The starting design is a 71-residue minibinder that lays its fourth strand alongside a strand of its target, a UTRA domain-containing protein from Selenomonadaceae, and rests its first helix on the neighbouring surface. Every structure and binding outcome described here is computed, and none is measured.

Target sequence: KKFEIVHPSPEVAEKLKMSTEDFVYDIIRIRYLDGKPENVEYTQMPIEVIPGIKQEVLMNSIYNHIENTLKLQIQSAHRTVSADMPTEEEKEFLQIEGVLPVLQVAQVAFLSDGRPFEYSKSRHRADTSVFRAVSIH

Starting binder sequence: SMDFLERIAYFMAAWLQSEFDRGGTVSIERKSPNSFEIILHKKNGDKIVQFMTRDDDGEVHVDERFIYPNQ

Predicted structure:
């Protein structure tokens, strides 16, 4: 949905341990399950750490690119999970017509050498198939 | 009936399997009233281990590690 190269905000730069004068990929993807939108993912990655992300990588797998093309090893991530209401834009992305909360998973992921390589937020429809954890509307 | 943290644990297990290896198997184990361990066993033998906790402020945190047995 969006693929740009930008300077990171101060928050992103802090999470990714980088300078605001350096560059990140800024990516928005809508993920589908059985032809229906399930979640929207907002991803920022430092270009210096994860070079070579192009449109075709986004269509296949970013993690596959990291592991198999760049030969880097993913070691860990720190995630938080919370409930929220969708933005108006997210209602369009996820085709939400009524009142439906989203479950947010935010994360910073790390390579085996200790470098953070991804700061992302994934926002999921609360009615997905496995089980929905919805706090309060 | 599952409590809220358990519902999040099942959500994370499904998400983990979908994101990293749909053919893998996932185990979920409650370790305390406020914690779960979730493990994805990938088909290639690698593992992703999540330790999920709810802190005193009610915020849910997941510490995730990738395990490569032949490294």
């Amino acid at each position: 949905k969006k693929f740009e190269i930008v300077h990171p905000s101060p928050e992103v730069a802090e999470k990714l341990k980088m300078s605001t004068e350096d560059f990140v990929y800024d990516i928005i993807r809508i993920r589908y399950l059985d032809g229906k939108p399930e979640n929207v993912e907002y991803t920022q990655m430092p270009i210096e750490v994860i070079p070579g992300i192009k449109q075709e990588v986004l269509m296949n797998s970013i993690y596959n690119h990291i592991e198999n093309t760049l030969k880097l090893q993913i070691q860990s991530a720190h995630r938080t999970v919370s409930a929220d209401m969708p933005t108006e834009e997210e209602k369009e992305f996820l085709q939400i017509e009524g009142v439906l909360p989203v479950l947010q998973v935010a994360q910073v992921a790390f390579l085996s050498d200790g470098r953070p390589f991804e700061y992302s937020k994934s926002r999921h429809r609360a009615d997905t198939s496995v089980f929905r954890a919805v706090s309060i509307h | 009936s599952m409590d809220f943290l358990e519902r999040i644990a099942y959500f994370m297990a499904a998400w983990l399997q979908s994101e990293f290896d749909r053919g893998g198997t996932v185990s979920i184990e409650r370790k305390s009233p406020n914690s779960f361990e979730i493990i994805l066993h990938k088909k290639n033998g690698d593992k992703i281990v999540q330790f999920m906790t709810r802190d005193d402020d009610g915020e849910v945190h997941v510490d995730e590690r990738f395990i490569y047995p032949n490294q």

Binder residues V60, V62, E64 and F66 make backbone hydrogen bonds with target V81, R79, A77 and Q75, respectively. Just beyond the strand, binder Y68 lies against target Q73 and I74. From the helix, I8 meets target V81, F11 covers target L103, V105 and H124, E19 pairs with target R31, and F20 rests on target Y63. Each variant carries replacements in the binder and is compared with the parent, the best design up to that point.

The predicted effect of E64N on binding is a reduction. In the parent, this strand glutamate packs against target A77 and forms a salt bridge with target R79. Asparagine is shorter, neutral and less suited to a strand, any of which could matter, but the variant cannot be placed reliably enough to tell.

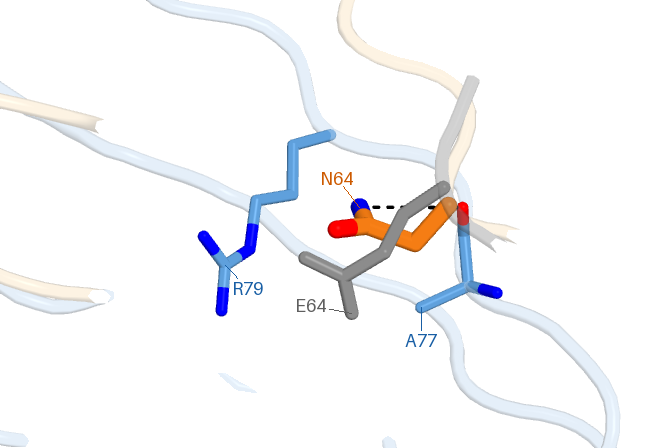
E64N beside target A77 and R79, with the old side chain in gray, the new one in orange and target residues in blue. Each close-up shows one of several predicted models, with close polar atoms joined by dashes; only those that persist from model to model count as bonds in the text.

With Y68M, the binder is predicted to hold the target much less firmly. The loop tyrosine lies against target Q73 and I74 and hydrogen-bonds to the I74 backbone. Methionine offers neither a ring nor a hydroxyl, and no dependable arrangement of the complex emerges, which suggests that this end of the interface needs more than hydrophobic bulk.

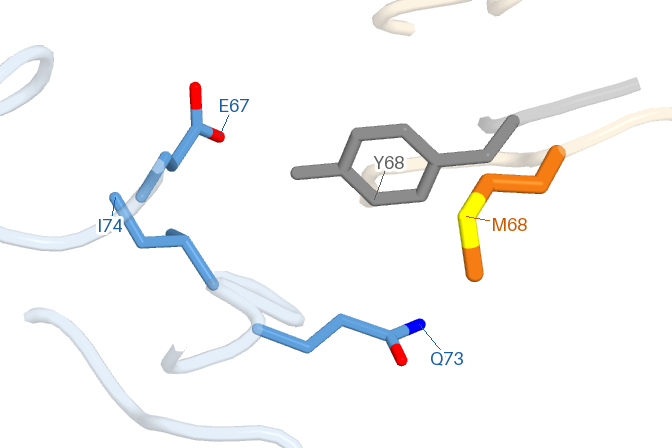
Y68M with target E67, Q73 and I74.

When E64R is applied, binding should remain about the same. Arginine keeps the backbone bond and packing with target A77, although it brings a positive charge near target R79. Binder E19 switches its salt bridge from target R31 to R79, perhaps compensating, while I8 and F11 give up some packing. The original salt bridge at position 64 therefore appears dispensable, and the loss with asparagine is unlikely to reflect charge alone.

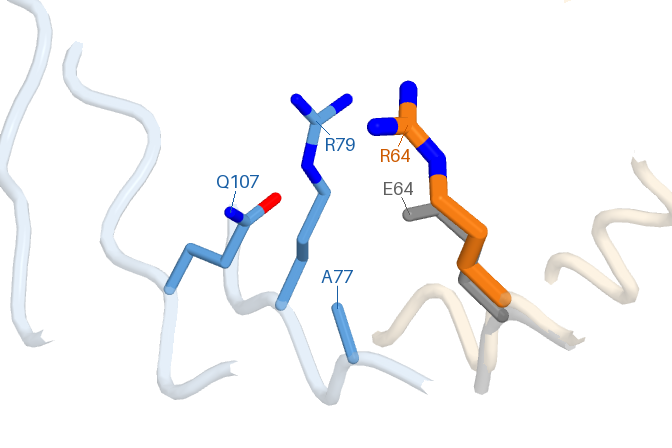
E64R with target A77, R79 and Q107.

By the model's reckoning, V60Y is a weaker binder than the parent. Tyrosine preserves the strand's backbone bond and packing with target V81, and binder F11 even gains contact with target V130 and F131. These contacts do not explain the decline, though a large ring may suit the site less well than a compact, branched side chain.

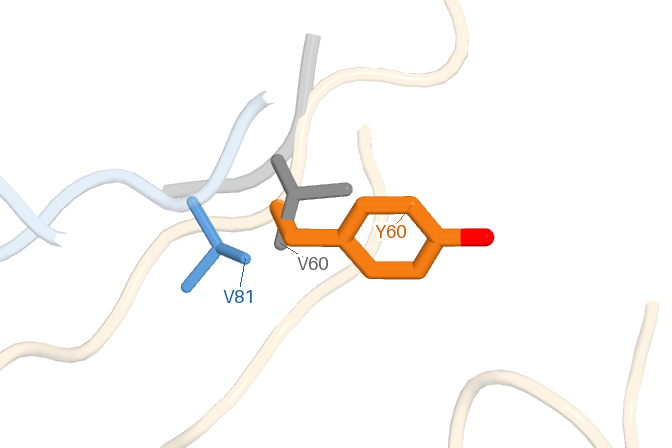
V60Y with target V81.

Under F20V, predicted affinity holds steady. The smaller side chain on the helix no longer reaches target Y63, and binder F11 slips off target V105. The contact between the two aromatic rings seems to contribute little, and the starting design remains the parent.

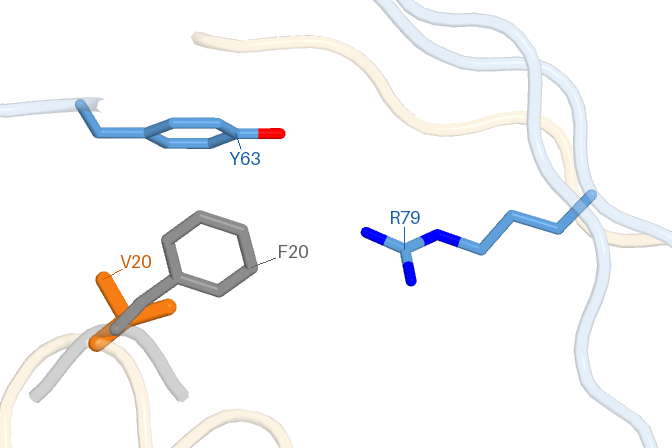
F20V with target Y63 and R79.

The computed effect of Y68Q is a large reduction in binding. Glutamine can form hydrogen bonds, but as with methionine, the model finds no convincing placement for the binder. Polarity alone evidently does not substitute for the way tyrosine both covers target Q73 and I74 and reaches the backbone.

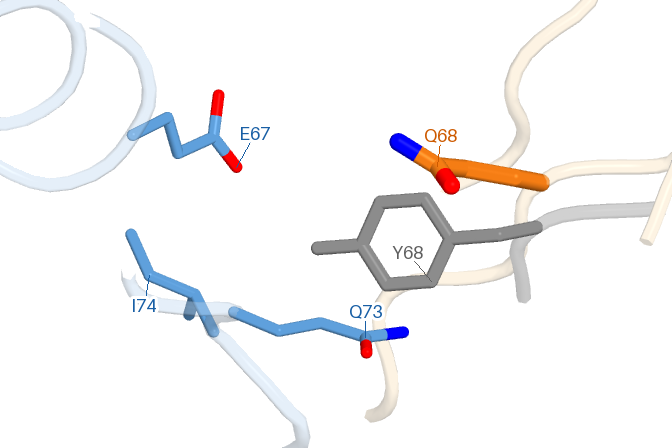
Y68Q with target E67, Q73 and I74.

With Y10R, the modelled binder holds the target more firmly. Neither residue at this helix position makes a lasting contact with the target, but the adjacent F11 trades target V105 for V130. The benefit may be indirect, through the seating of the helix or the binder's surface charge. Y10R is carried forward in the new parent.

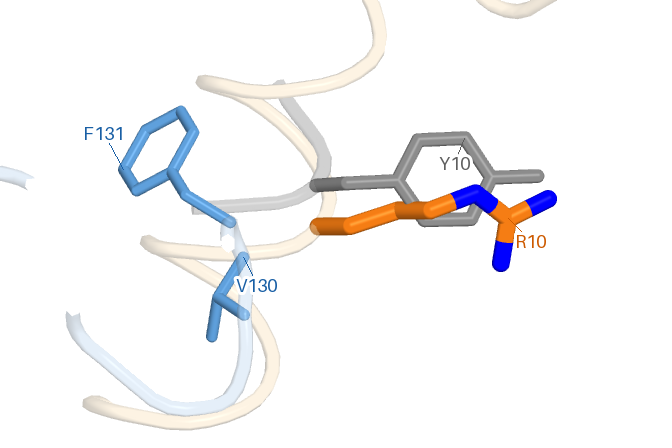
Y10R with target V130 and F131.

When E19Q is applied, the strength of binding should stay much as it is. The helix loses its salt bridge to target R31, which glutamine only grazes, while binder F11 regains target V105. That ion pair appears to add little, as is common where water competes for charged groups. The parent keeps E19.

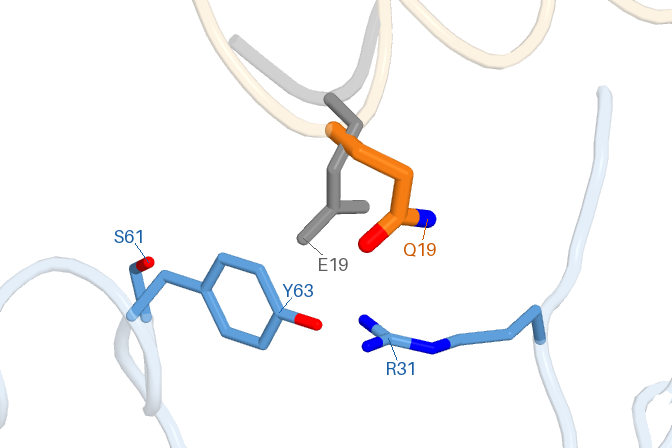
E19Q with target R31, S61 and Y63.

In the model, F66H is a stronger binder than the parent. Histidine retains the packing on target I74 and Q75 and the backbone bond to Q75, and binder F11 returns to target V105. The direct contacts do not account for the gain, but a smaller ring with polar nitrogens may better suit the partly polar end of the target strand. The parent now carries Y10R/F66H.

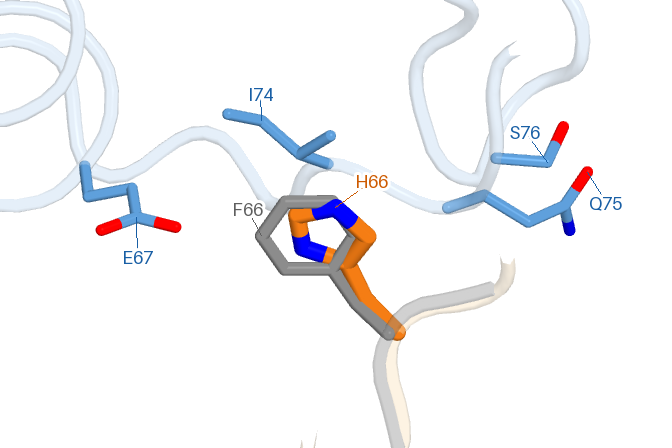
F66H with target E67, I74, Q75 and S76.

Under I67Y, computed affinity is essentially unchanged. Side chains alternate between the faces of a strand, and although the neighbouring H66 engages the target, neither isoleucine nor tyrosine at position 67 does so consistently. The replacement is not kept.

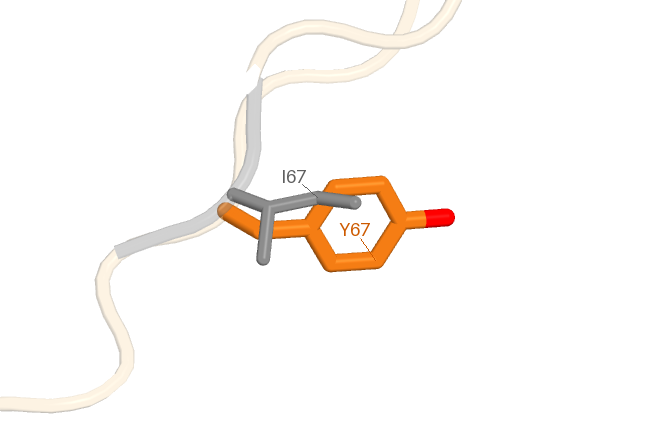
I67Y, with no target residue close enough to be drawn.

The predicted effect of S18K/V60I/Y68R is neutral. On the helix, K18 only brushes target E38. On the strand, I60 keeps valine's contacts with target V81, while binder I8 gains target L103. R68 gives up tyrosine's packing on target I74 but retains the bond to its backbone and the contact with target Q73, adding a salt bridge to target E67. Arginine thus looks like a workable substitute, although its own contribution cannot be separated.

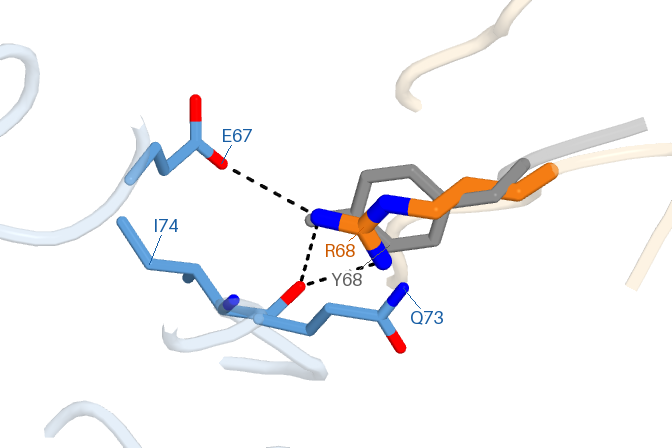
Y68R, from S18K/V60I/Y68R, with target E67, Q73 and I74.

With K43T/H61T/Y68R, the binder is expected to hold the target about as firmly as the parent does. Loop position 43 makes no regular contact with either residue. On the strand, H61 only skims target R79 and T80, whereas T61 packs against target H78. R68 again reaches target E67, Q73 and the I74 backbone, and binder F11 loses target V105. The new contacts bring no net gain, and the parent stands.

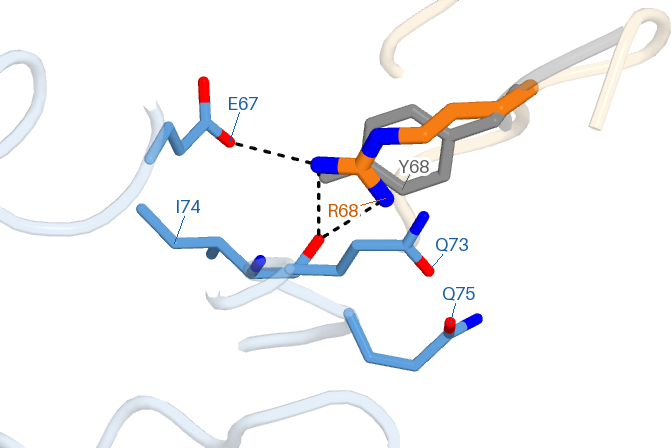
Y68R, from K43T/H61T/Y68R, with target E67, Q73, I74 and Q75.

When R54Q is applied, binding should persist at about the same level. This position on the third strand does not engage the target before or after, so removing its charge disturbs no interface contact.

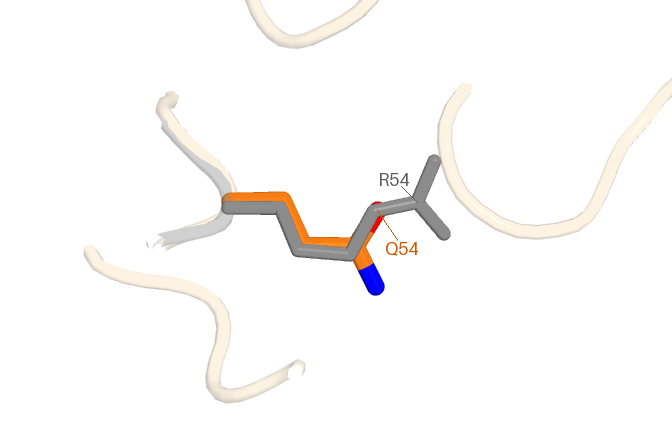
R54Q, with no target residue near enough to be shown.

By the model's reckoning, V60I is about as good a binder as the parent. Isoleucine maintains the backbone bond and packing with target V81, and binder I8 again picks up target L103. Set beside the tyrosine result, this suggests room for one more carbon on a branched side chain, though with no benefit. Valine stays.

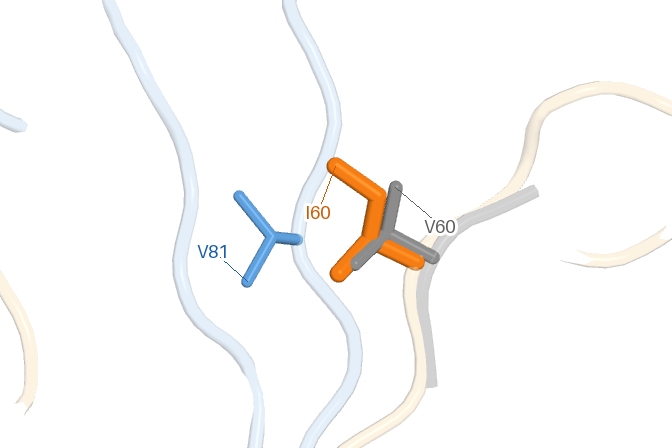
V60I with target V81.

Under I8M/E19D/E64L, predicted affinity falls sharply. M8 still packs on target V81, but D19 loses glutamate's contacts with target R31 and Y63 and sits near the like charge of target E41. L64 keeps the backbone bond to target A77 and packs on target S76 and A77, but cannot form the salt bridge to R79. Elsewhere, binder W15 moves from target R79 to V105 and S122, M12 meets target R79, F11 leaves target V105, and Y68 stops packing on target I74. Repulsion and a reseated helix are plausible causes, but no single replacement can be blamed.

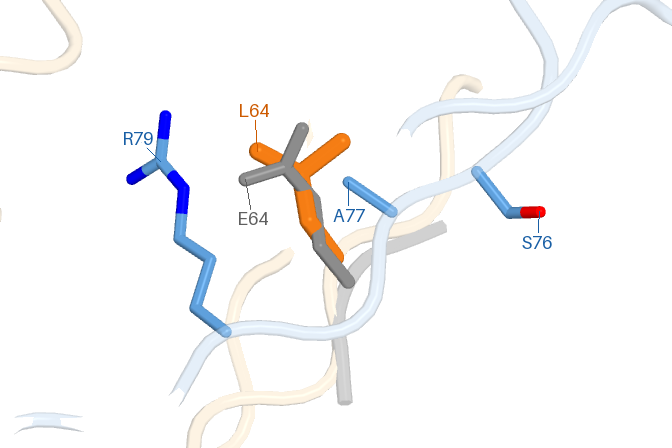
E64L, from I8M/E19D/E64L, with target S76, A77 and R79.

The modelled effect of Y68L is a reduction in binding. Leucine still touches target Q73 but loses both the packing on target I74 and the hydrogen bond to its backbone. Taken with the other replacements here, this suggests that the loop needs a long side chain ending in a flat hydrogen-bond donor. Tyrosine and arginine qualify, whereas glutamine may fall short.

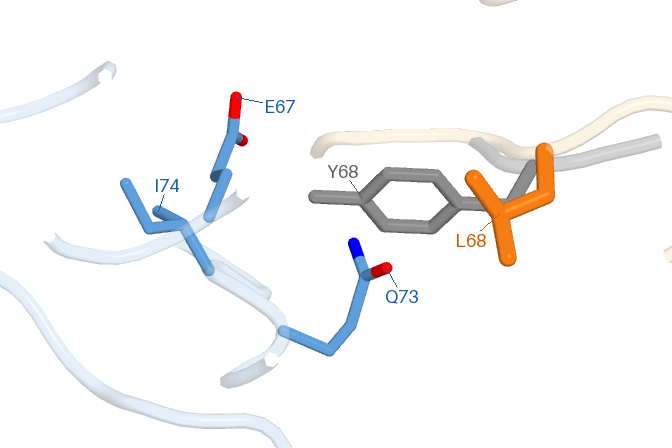
Y68L with target E67, Q73 and I74.

With F4Y, the binder is predicted to hold the target roughly as firmly as before. Near the start of the helix, tyrosine packs against target F131, which phenylalanine only grazes, but binder F11 loses target L103 and V105. The changes may offset each other, and the parent remains Y10R/F66H.

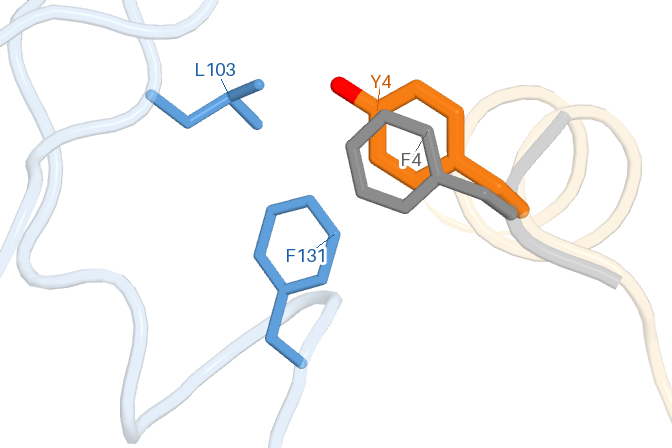
F4Y with target L103 and F131.

When W15Q/H61T/Y68R is applied, binding should strengthen. On the helix, tryptophan's packing against target R79 gives way to a glutamine that lightly touches target H124. T61 packs on target H78, and R68 engages target E67, Q73 and the I74 backbone, while binder F11 loses target V105 and E19 loses its salt bridge to target R31. Because H61T/Y68R is neutral in the company of K43T, removing the bulky tryptophan may be what helps, perhaps by letting the helix settle. W15Q is not tested alone, however, so the gain belongs to the combination, and all three replacements are kept.

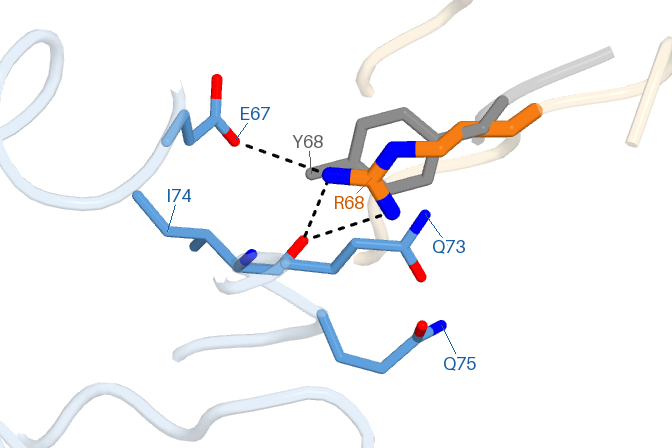
Y68R, from W15Q/H61T/Y68R, with target E67, Q73, I74 and Q75.

The best design overall is Y10R/W15Q/H61T/F66H/Y68R, which is predicted to bind far better than the starting design, with a confidently modelled interface.

Final binder sequence: SMDFLERIARFMAAQLQSEFDRGGTVSIERKSPNSFEIILHKKNGDKIVQFMTRDDDGEVTVDERHIRPNQ

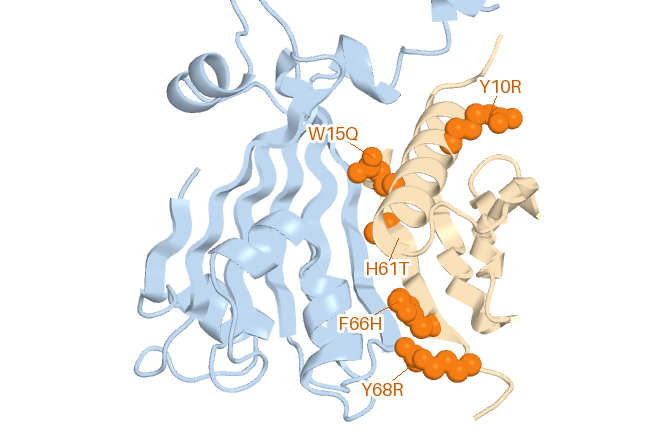
The final complex, with the target in pale blue, the binder in pale orange and the side chains that differ from the start as orange spheres.

For this target, the predictions favor a binder strand that pairs with target V81, R79, A77 and Q75 through binder positions 60, 62, 64 and 66. Position 60 suits valine or isoleucine, and the untested V62 packs on target R79. Position 64 accepts a long charged residue of either sign, while position 66 prefers histidine to phenylalanine. In the final model, H66 also hydrogen-bonds to the target I74 backbone, and binder T61 and D63 engage target H78. Position 68 favors tyrosine or arginine, both of which cover target Q73 and reach the I74 backbone, with arginine also pairing with target E67.

Along the helix, the final model places hydrophobic F4, I8, F11 and M12 over the patch formed by target V81, L103, V105, H124, V130 and F131. Arginine is favored over tyrosine at binder position 10, and glutamine at 15 is supported as part of a combination, while the charge at 19 and the ring at 20 appear optional. The predictions argue against tyrosine at 60, asparagine at 64, the I8M/E19D/E64L combination, and leucine, methionine or glutamine at 68.